Scientist: The target is an acylphosphatase from a Flavobacteriales bacterium, and the binder is a nanobody.

Target sequence: MKKYPKQLNIRIFGKVQGVWFRKSVKEQALRIGITGIVMNEPDGSVFIVAKGTEAQLDEFISYCSKGPELAEVKNIHIEEEEVKSFDGFQIIRD

Starting design: EVQLVESGGGLVQPGGSLRLSCAASGRPLSRYDIAWFRQAPGQEREFVAGIPRFLNVTLYADSVRGRFTNSRDNSKNTLYLQMNSLRAEDTAVYYCAANGGEILYIGVEPEKYDYWGQGTLVTVSS

Predicted complex (target, then binder):
Amino acid sequence: MKKYPKQLNIRIFGKVQGVWFRKSVKEQALRIGITGIVMNEPDGSVFIVAKGTEAQLDEFISYCSKGPELAEVKNIHIEEEEVKSFDGFQIIRD
Amino acid sequence: EVQLVESGGGLVQPGGSLRLSCAASGRPLSRYDIAWFRQAPGQEREFVAGIPRFLNVTLYADSVRGRFTNSRDNSKNTLYLQMNSLRAEDTAVYYCAANGGEILYIGVEPEKYDYWGQGTLVTVSS
């Protein structure tokens, strides 16, 4: 049976900016097959929009809950949203 | 309205193991993000581990990562915490807590959880 993709909006709080989090997230998203975006937020969090199957999203979020070596993840917020189209996985910088 | 009852606490020696249970009633546990917190005498409540609804991911506090394993059995409407390699600093009252809000949450802030059990005491002492 074919699995349908889902989109999750994920906000990650803790020691997550300035620790290579976005780069690591992009690398893992590309490896797993997740499309979407990642960006830093002014409140110090990392915001991720991730599209993939349930299995892909479980693997991806499992990585994000740990993050790279210097990161410290304290809180994770997750919302399901309407599925959109994305061109690969991009880091959004502002 | 979900009701949560913890059990399985007791006295154990350092290096020992203990398995806590959090039994839910009134509502299916699968509809909630569930977490374990602990509180030692004179301390604030401390996040231990949490599982969001719909996902098979556990967030662990760094102090317990690798020693504690969180698991959910929806058929028994129960959350388990397997605690291995226990240390004196693990001594605390352990609570389970649930968030049923619109946004899934797992994390360290006790105020994000609407429902709480009454706790079970774990004492790690020689």

Where do they meet?

Colleague: On an exposed strand and its neighbouring helix. Numbering runs sequentially along each chain, and every structure and outcome here is computed rather than measured. In CDR3, the binder's L104, I106 and V108 pair backbones with the target's I78, I76 and K74. In CDR2, V57 rests on the target helix at I61 and S62.

Scientist: How would L55->F/N56->S/G107->S/E109->D change the interaction?

Colleague: It is predicted to weaken it greatly. The binder's 55 and 56 graze the helix near D58, while 107 and 109 skim the strand near N75. Afterwards no reliable pose emerges, and no single edit can be blamed.

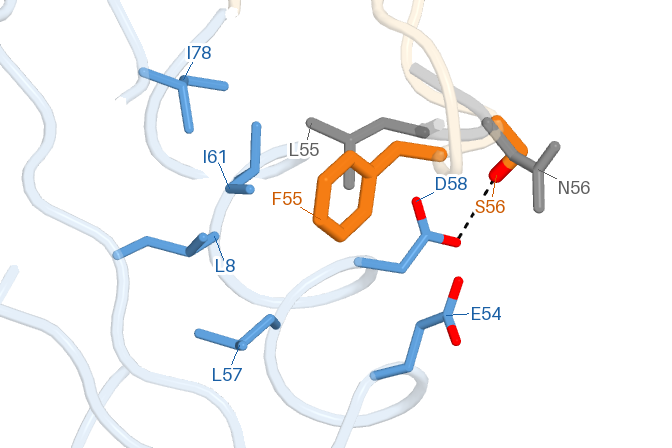
L55->F/N56->S near the target's D58, I61 and I78, with old side chains gray, new ones orange and target residues blue. Each close-up shows one of several predicted models, with close polar atoms joined by dashes; the description keeps to bonds found in a majority of the models.

Scientist: How would L59->T fare against the running best, still the starting design?

Colleague: Likely far worse. This CDR2 leucine lightly touches the target's S65, V73 and K74. Threonine leaves the pose uncertain, perhaps because it is too short and polar to cover V73.

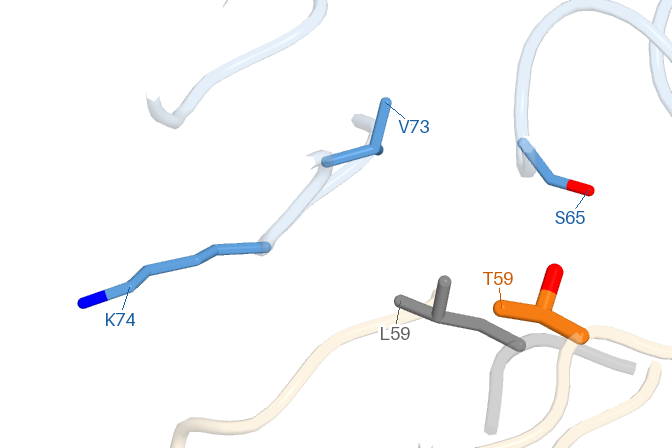
L59->T beside the target's S65, V73 and K74.

Scientist: What happens to binding with L55->T/N56->L?

Colleague: It probably deteriorates. The binder's L55 brushes the target's D58, I61 and I78, and N56 borders D58. The variant has no dependable pose; swapping the greasy and polar positions may suit neither.

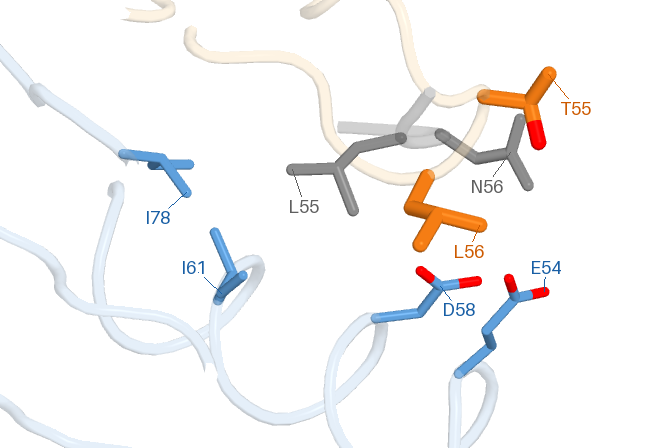
L55->T/N56->L near the target's D58, I61 and I78.

Scientist: Is the L59->Y variant a stronger binder?

Colleague: No, it is predicted to be much weaker, with no settled placement. Both a larger and a smaller residue fare poorly, suggesting that the space by the target's V73 fits leucine closely.

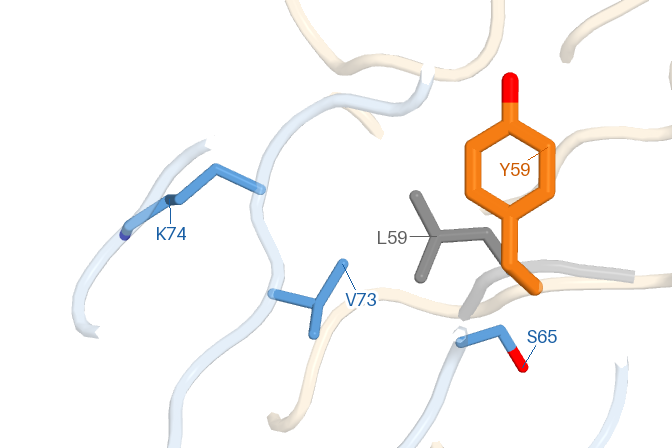
L59->Y laid onto the earlier pose, beside the target's S65, V73 and K74.

Scientist: Does I103->T/I106->T favour binding or disfavour it?

Colleague: It strongly disfavours it in the prediction. The binder's I103 lies against the target's H77 and E79, and I106 against I76. Threonines keep the branching but lose hydrophobic surface, which may be why no convincing pose remains.

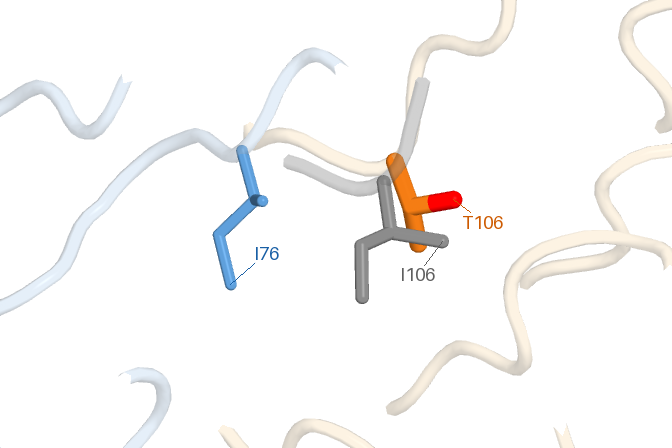
I106->T laid onto the earlier pose, beside the target's I76.

Scientist: Is F54->I expected to enhance affinity or reduce it?

Colleague: It is expected to enhance it, and becomes the running best. This CDR2 phenylalanine makes no consistent contact, whereas isoleucine meets the target's L8, and the binder's L55 now settles against D58. The smaller hydrophobe may seat the loop better.

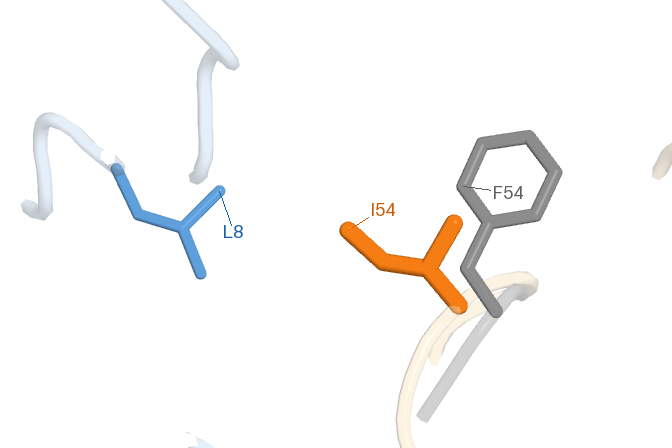
F54->I beside the target's L8.

Scientist: How would E102->R change the interaction?

Colleague: It should strengthen it, by the prediction, so it carries forward. Neither residue holds a steady contact from this CDR3 position. Positive charge may simply suit the target's nearby E79 and E80 better.

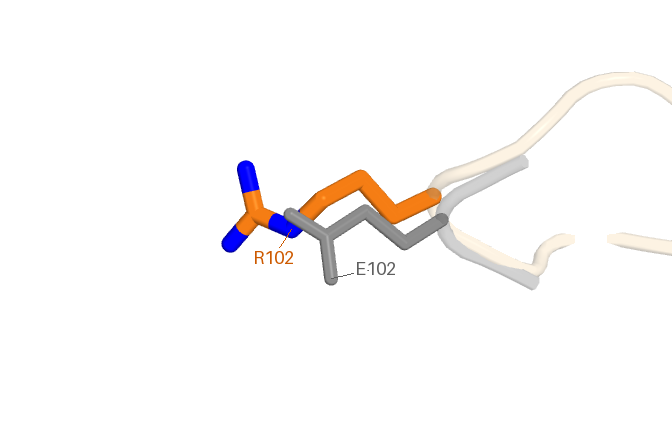
E102->R, with no target residue close enough to draw.

Scientist: Were the binder to carry N56->D/I103->V/L104->A/G107->R, how would it fare?

Colleague: Likely far worse, with no trustworthy pose. The binder's N56, whose contact is a backbone hydrogen bond to the target's D58, becomes a like charge. Positions 103 and 104 offer less surface to the target's E79 and I78, and 107 adds bulk near K74. Any of these could hurt.

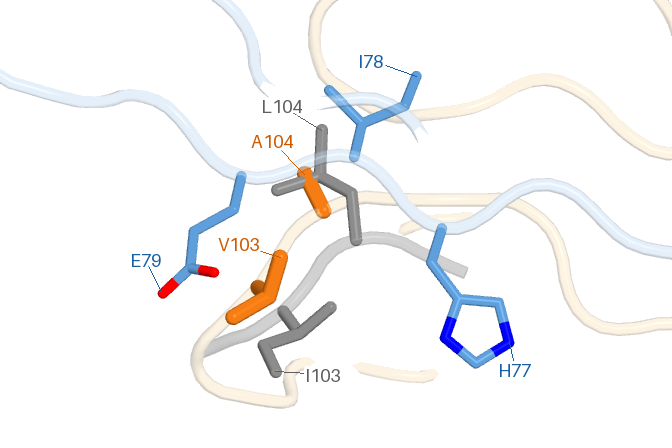
I103->V/L104->A laid onto the earlier pose, near the target's H77, I78 and E79.

Scientist: What happens with N56->T/I106->F?

Colleague: Binding probably deteriorates sharply, although the binder's T56 adds a hydrogen bond to the target's D58 and F106 keeps its pairing and packing with I76. Elsewhere, the binder's L55 leaves the target's L57, and L59 leaves V73. The ring may be nudging CDR2 away, though neither edit is isolated.

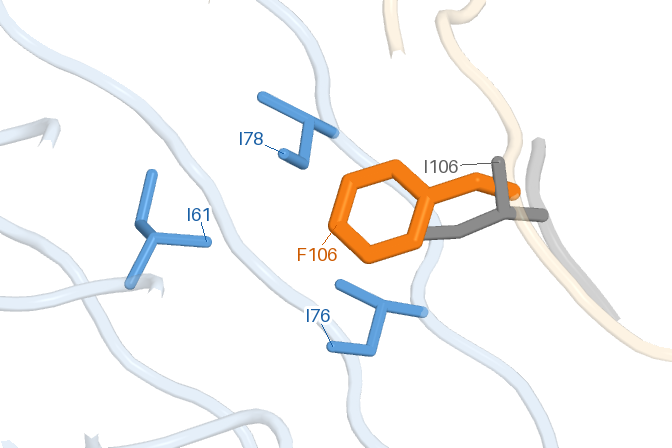
I106->F among the target's I61, I76 and I78.

Scientist: Is the V108->E variant stronger?

Colleague: No, it is modelled to bind about as well, and isn't kept. Glutamate, like valine, lies against the target's K74 and keeps a backbone hydrogen bond to N75. No salt bridge appears, despite the opposite charges.

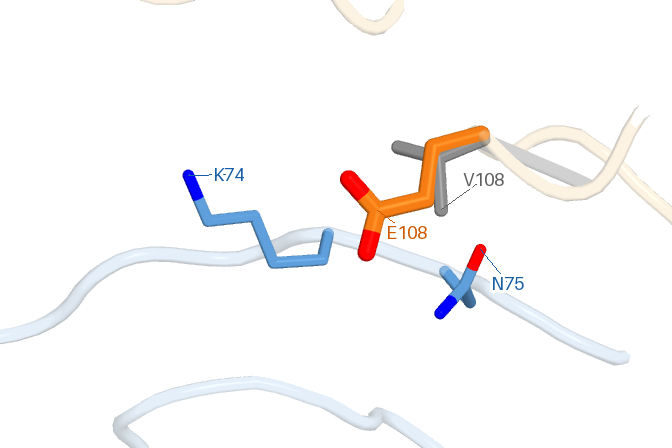
V108->E beside the target's K74 and N75.

Scientist: Does R31->S/P110->E favour binding?

Colleague: The prediction favours it, and both edits join the running best. Neither position, in CDR1 and CDR3 respectively, steadily touches the target before or after, so contacts don't explain the gain.

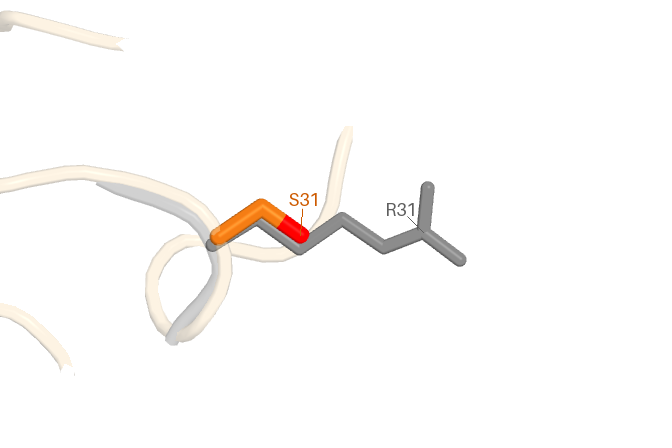
R31->S, with no target residue close enough to draw.

Scientist: Would you expect L59->V/I106->F to enhance affinity or reduce it?

Colleague: I'd expect a large reduction. The binder's L59 now nestles against the target's S65, V73 and I76, and I106 shares I76. Shrinking one and enlarging the other plausibly disrupts that cluster, and the pose becomes uncertain.

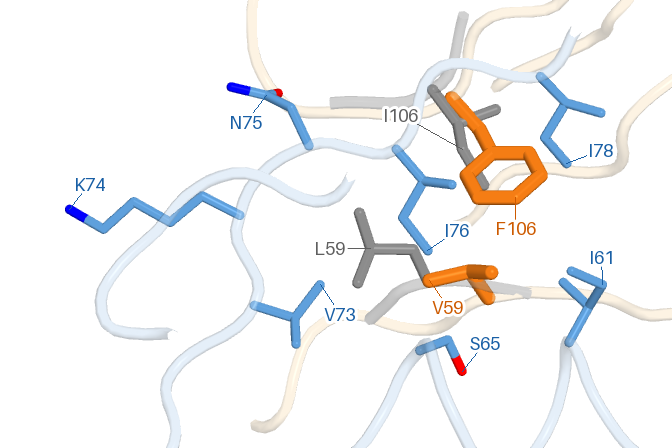
I106->F/L59->V near the target's S65, V73 and I76.

Scientist: How would L104->Y change the interaction?

Colleague: It likely wouldn't, so leucine stays. Tyrosine preserves the backbone pairing and packing with the target's I78 and also reaches E80. There seems to be room for a ring, without a clear reward.

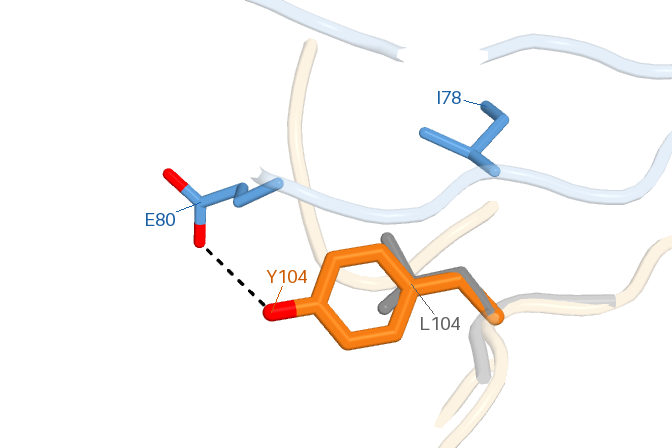
L104->Y beside the target's I78 and E80.

Scientist: How would I54->V/L55->N/N56->Q/E109->D fare against the running best?

Colleague: Likely far worse, without a credible pose. The binder's 54 and 109 make only glancing contacts, but L55 lies on the target's D58 and I61, and N56 has its backbone bond to D58. Putting a polar side chain against I61 is one possible cause among several.

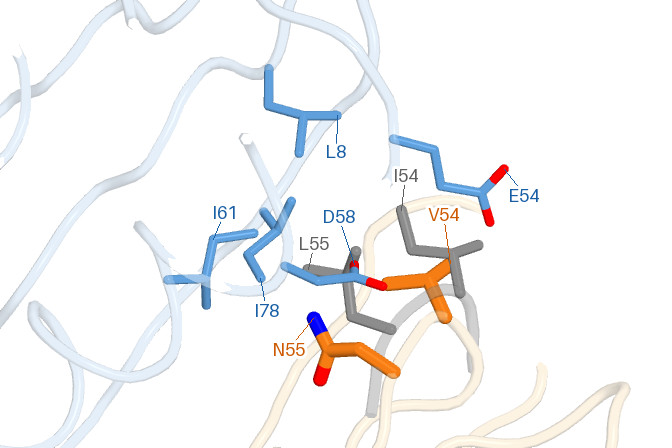
L55->N/I54->V near the target's L8, D58 and I61.

Scientist: What happens with V108->E on the current running best?

Colleague: Binding probably stays level, and the edit is set aside. Valine's backbone pairing with the target's K74 disappears, but glutamate retains the packing there and the bond to N75.

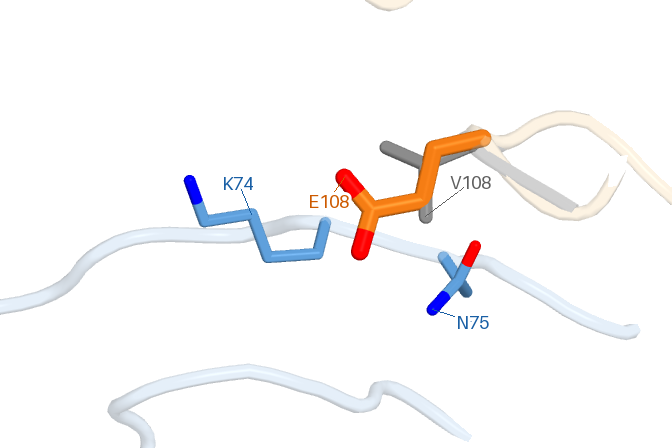
V108->E next to the target's K74 and N75.

Scientist: Is the V57->I/L59->P variant stronger?

Colleague: No, it is predicted to be far weaker, with no clear pose. The binder's V57 fits against the target's D58, I61 and S62, where isoleucine might crowd. Proline gives up leucine's reach toward V73 and I76 and constrains the backbone.

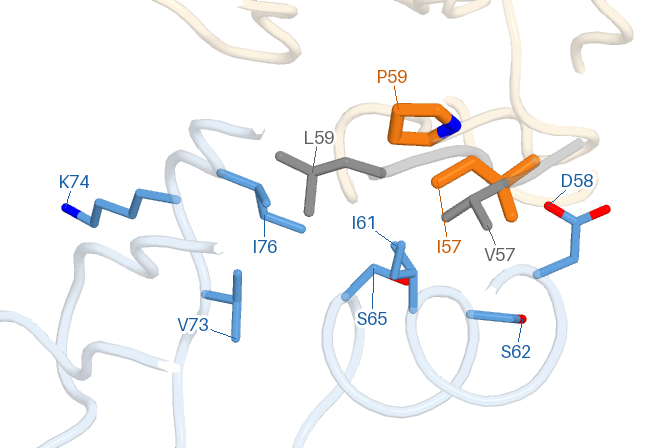
V57->I/L59->P near the target's I61, S62, V73 and I76.

Scientist: Does P52->L/L104->Y/V108->E/D114->S favour binding or disfavour it?

Colleague: It favours it in the prediction, and all four carry forward. The binder's 52 still only grazes the target's I78, and 114 makes no steady contact. Y104 keeps its hold on I78, while E108 stays against K74 without the backbone pairing. CDR2 shifts: N56 adds a hydrogen bond to the target's D58 and T58 gains a backbone bond to S65, while V57 leaves S62 and L59 leaves S65. Since the 104 and 108 edits are neutral alone, the gain may come from the other two or from the combination.

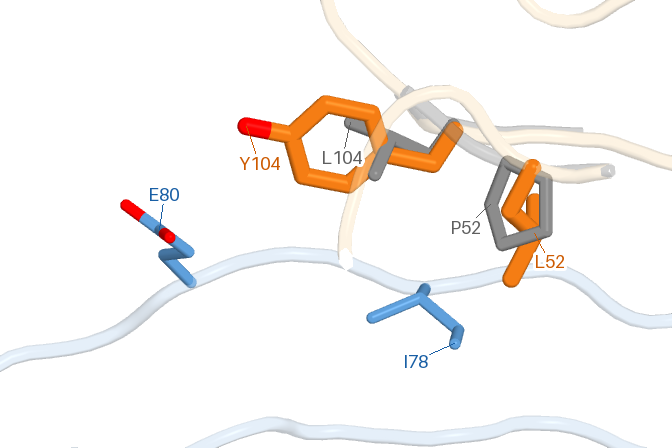
L104->Y/P52->L near the target's I78 and E80.

Scientist: Which design is best overall?

Colleague: That last one, predicted to bind far better than the start, with a confidently modelled interface. It carries R31->S/P52->L/F54->I/E102->R/L104->Y/V108->E/P110->E/D114->S, and its R102 now forms a salt bridge with the target's E79.

Final design: EVQLVESGGGLVQPGGSLRLSCAASGRPLSSYDIAWFRQAPGQEREFVAGILRILNVTLYADSVRGRFTNSRDNSKNTLYLQMNSLRAEDTAVYYCAANGGRIYYIGEEEEKYSYWGQGTLVTVSS

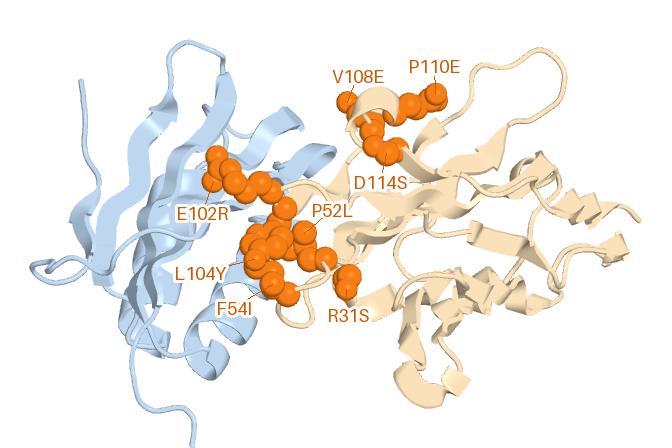
The whole final complex, target pale blue and binder pale orange, with side chains that differ from the start as orange spheres.

Scientist: So what does this target want from a binder?

Colleague: The predictions favour a CDR3 that pairs with the exposed strand, through binder positions 104 and 106 against the target's I78 and I76. Isoleucine suits 103 and 106, while Y105 hydrogen-bonds to the target's N75 and covers H77. Position 104 accepts leucine or tyrosine, and 108 valine or glutamate. Arginine is preferred to glutamate at 102, near the acidic end of the strand.

In CDR2, they favour isoleucine over phenylalanine at 54, L55 and V57 against the target's I61, N56 bonding to D58, and leucine at 59 against V73. They argue against replacing L59, and against polar residues at 55 or threonine or phenylalanine at 106, although the evidence for 55 and 106 comes only from combined edits.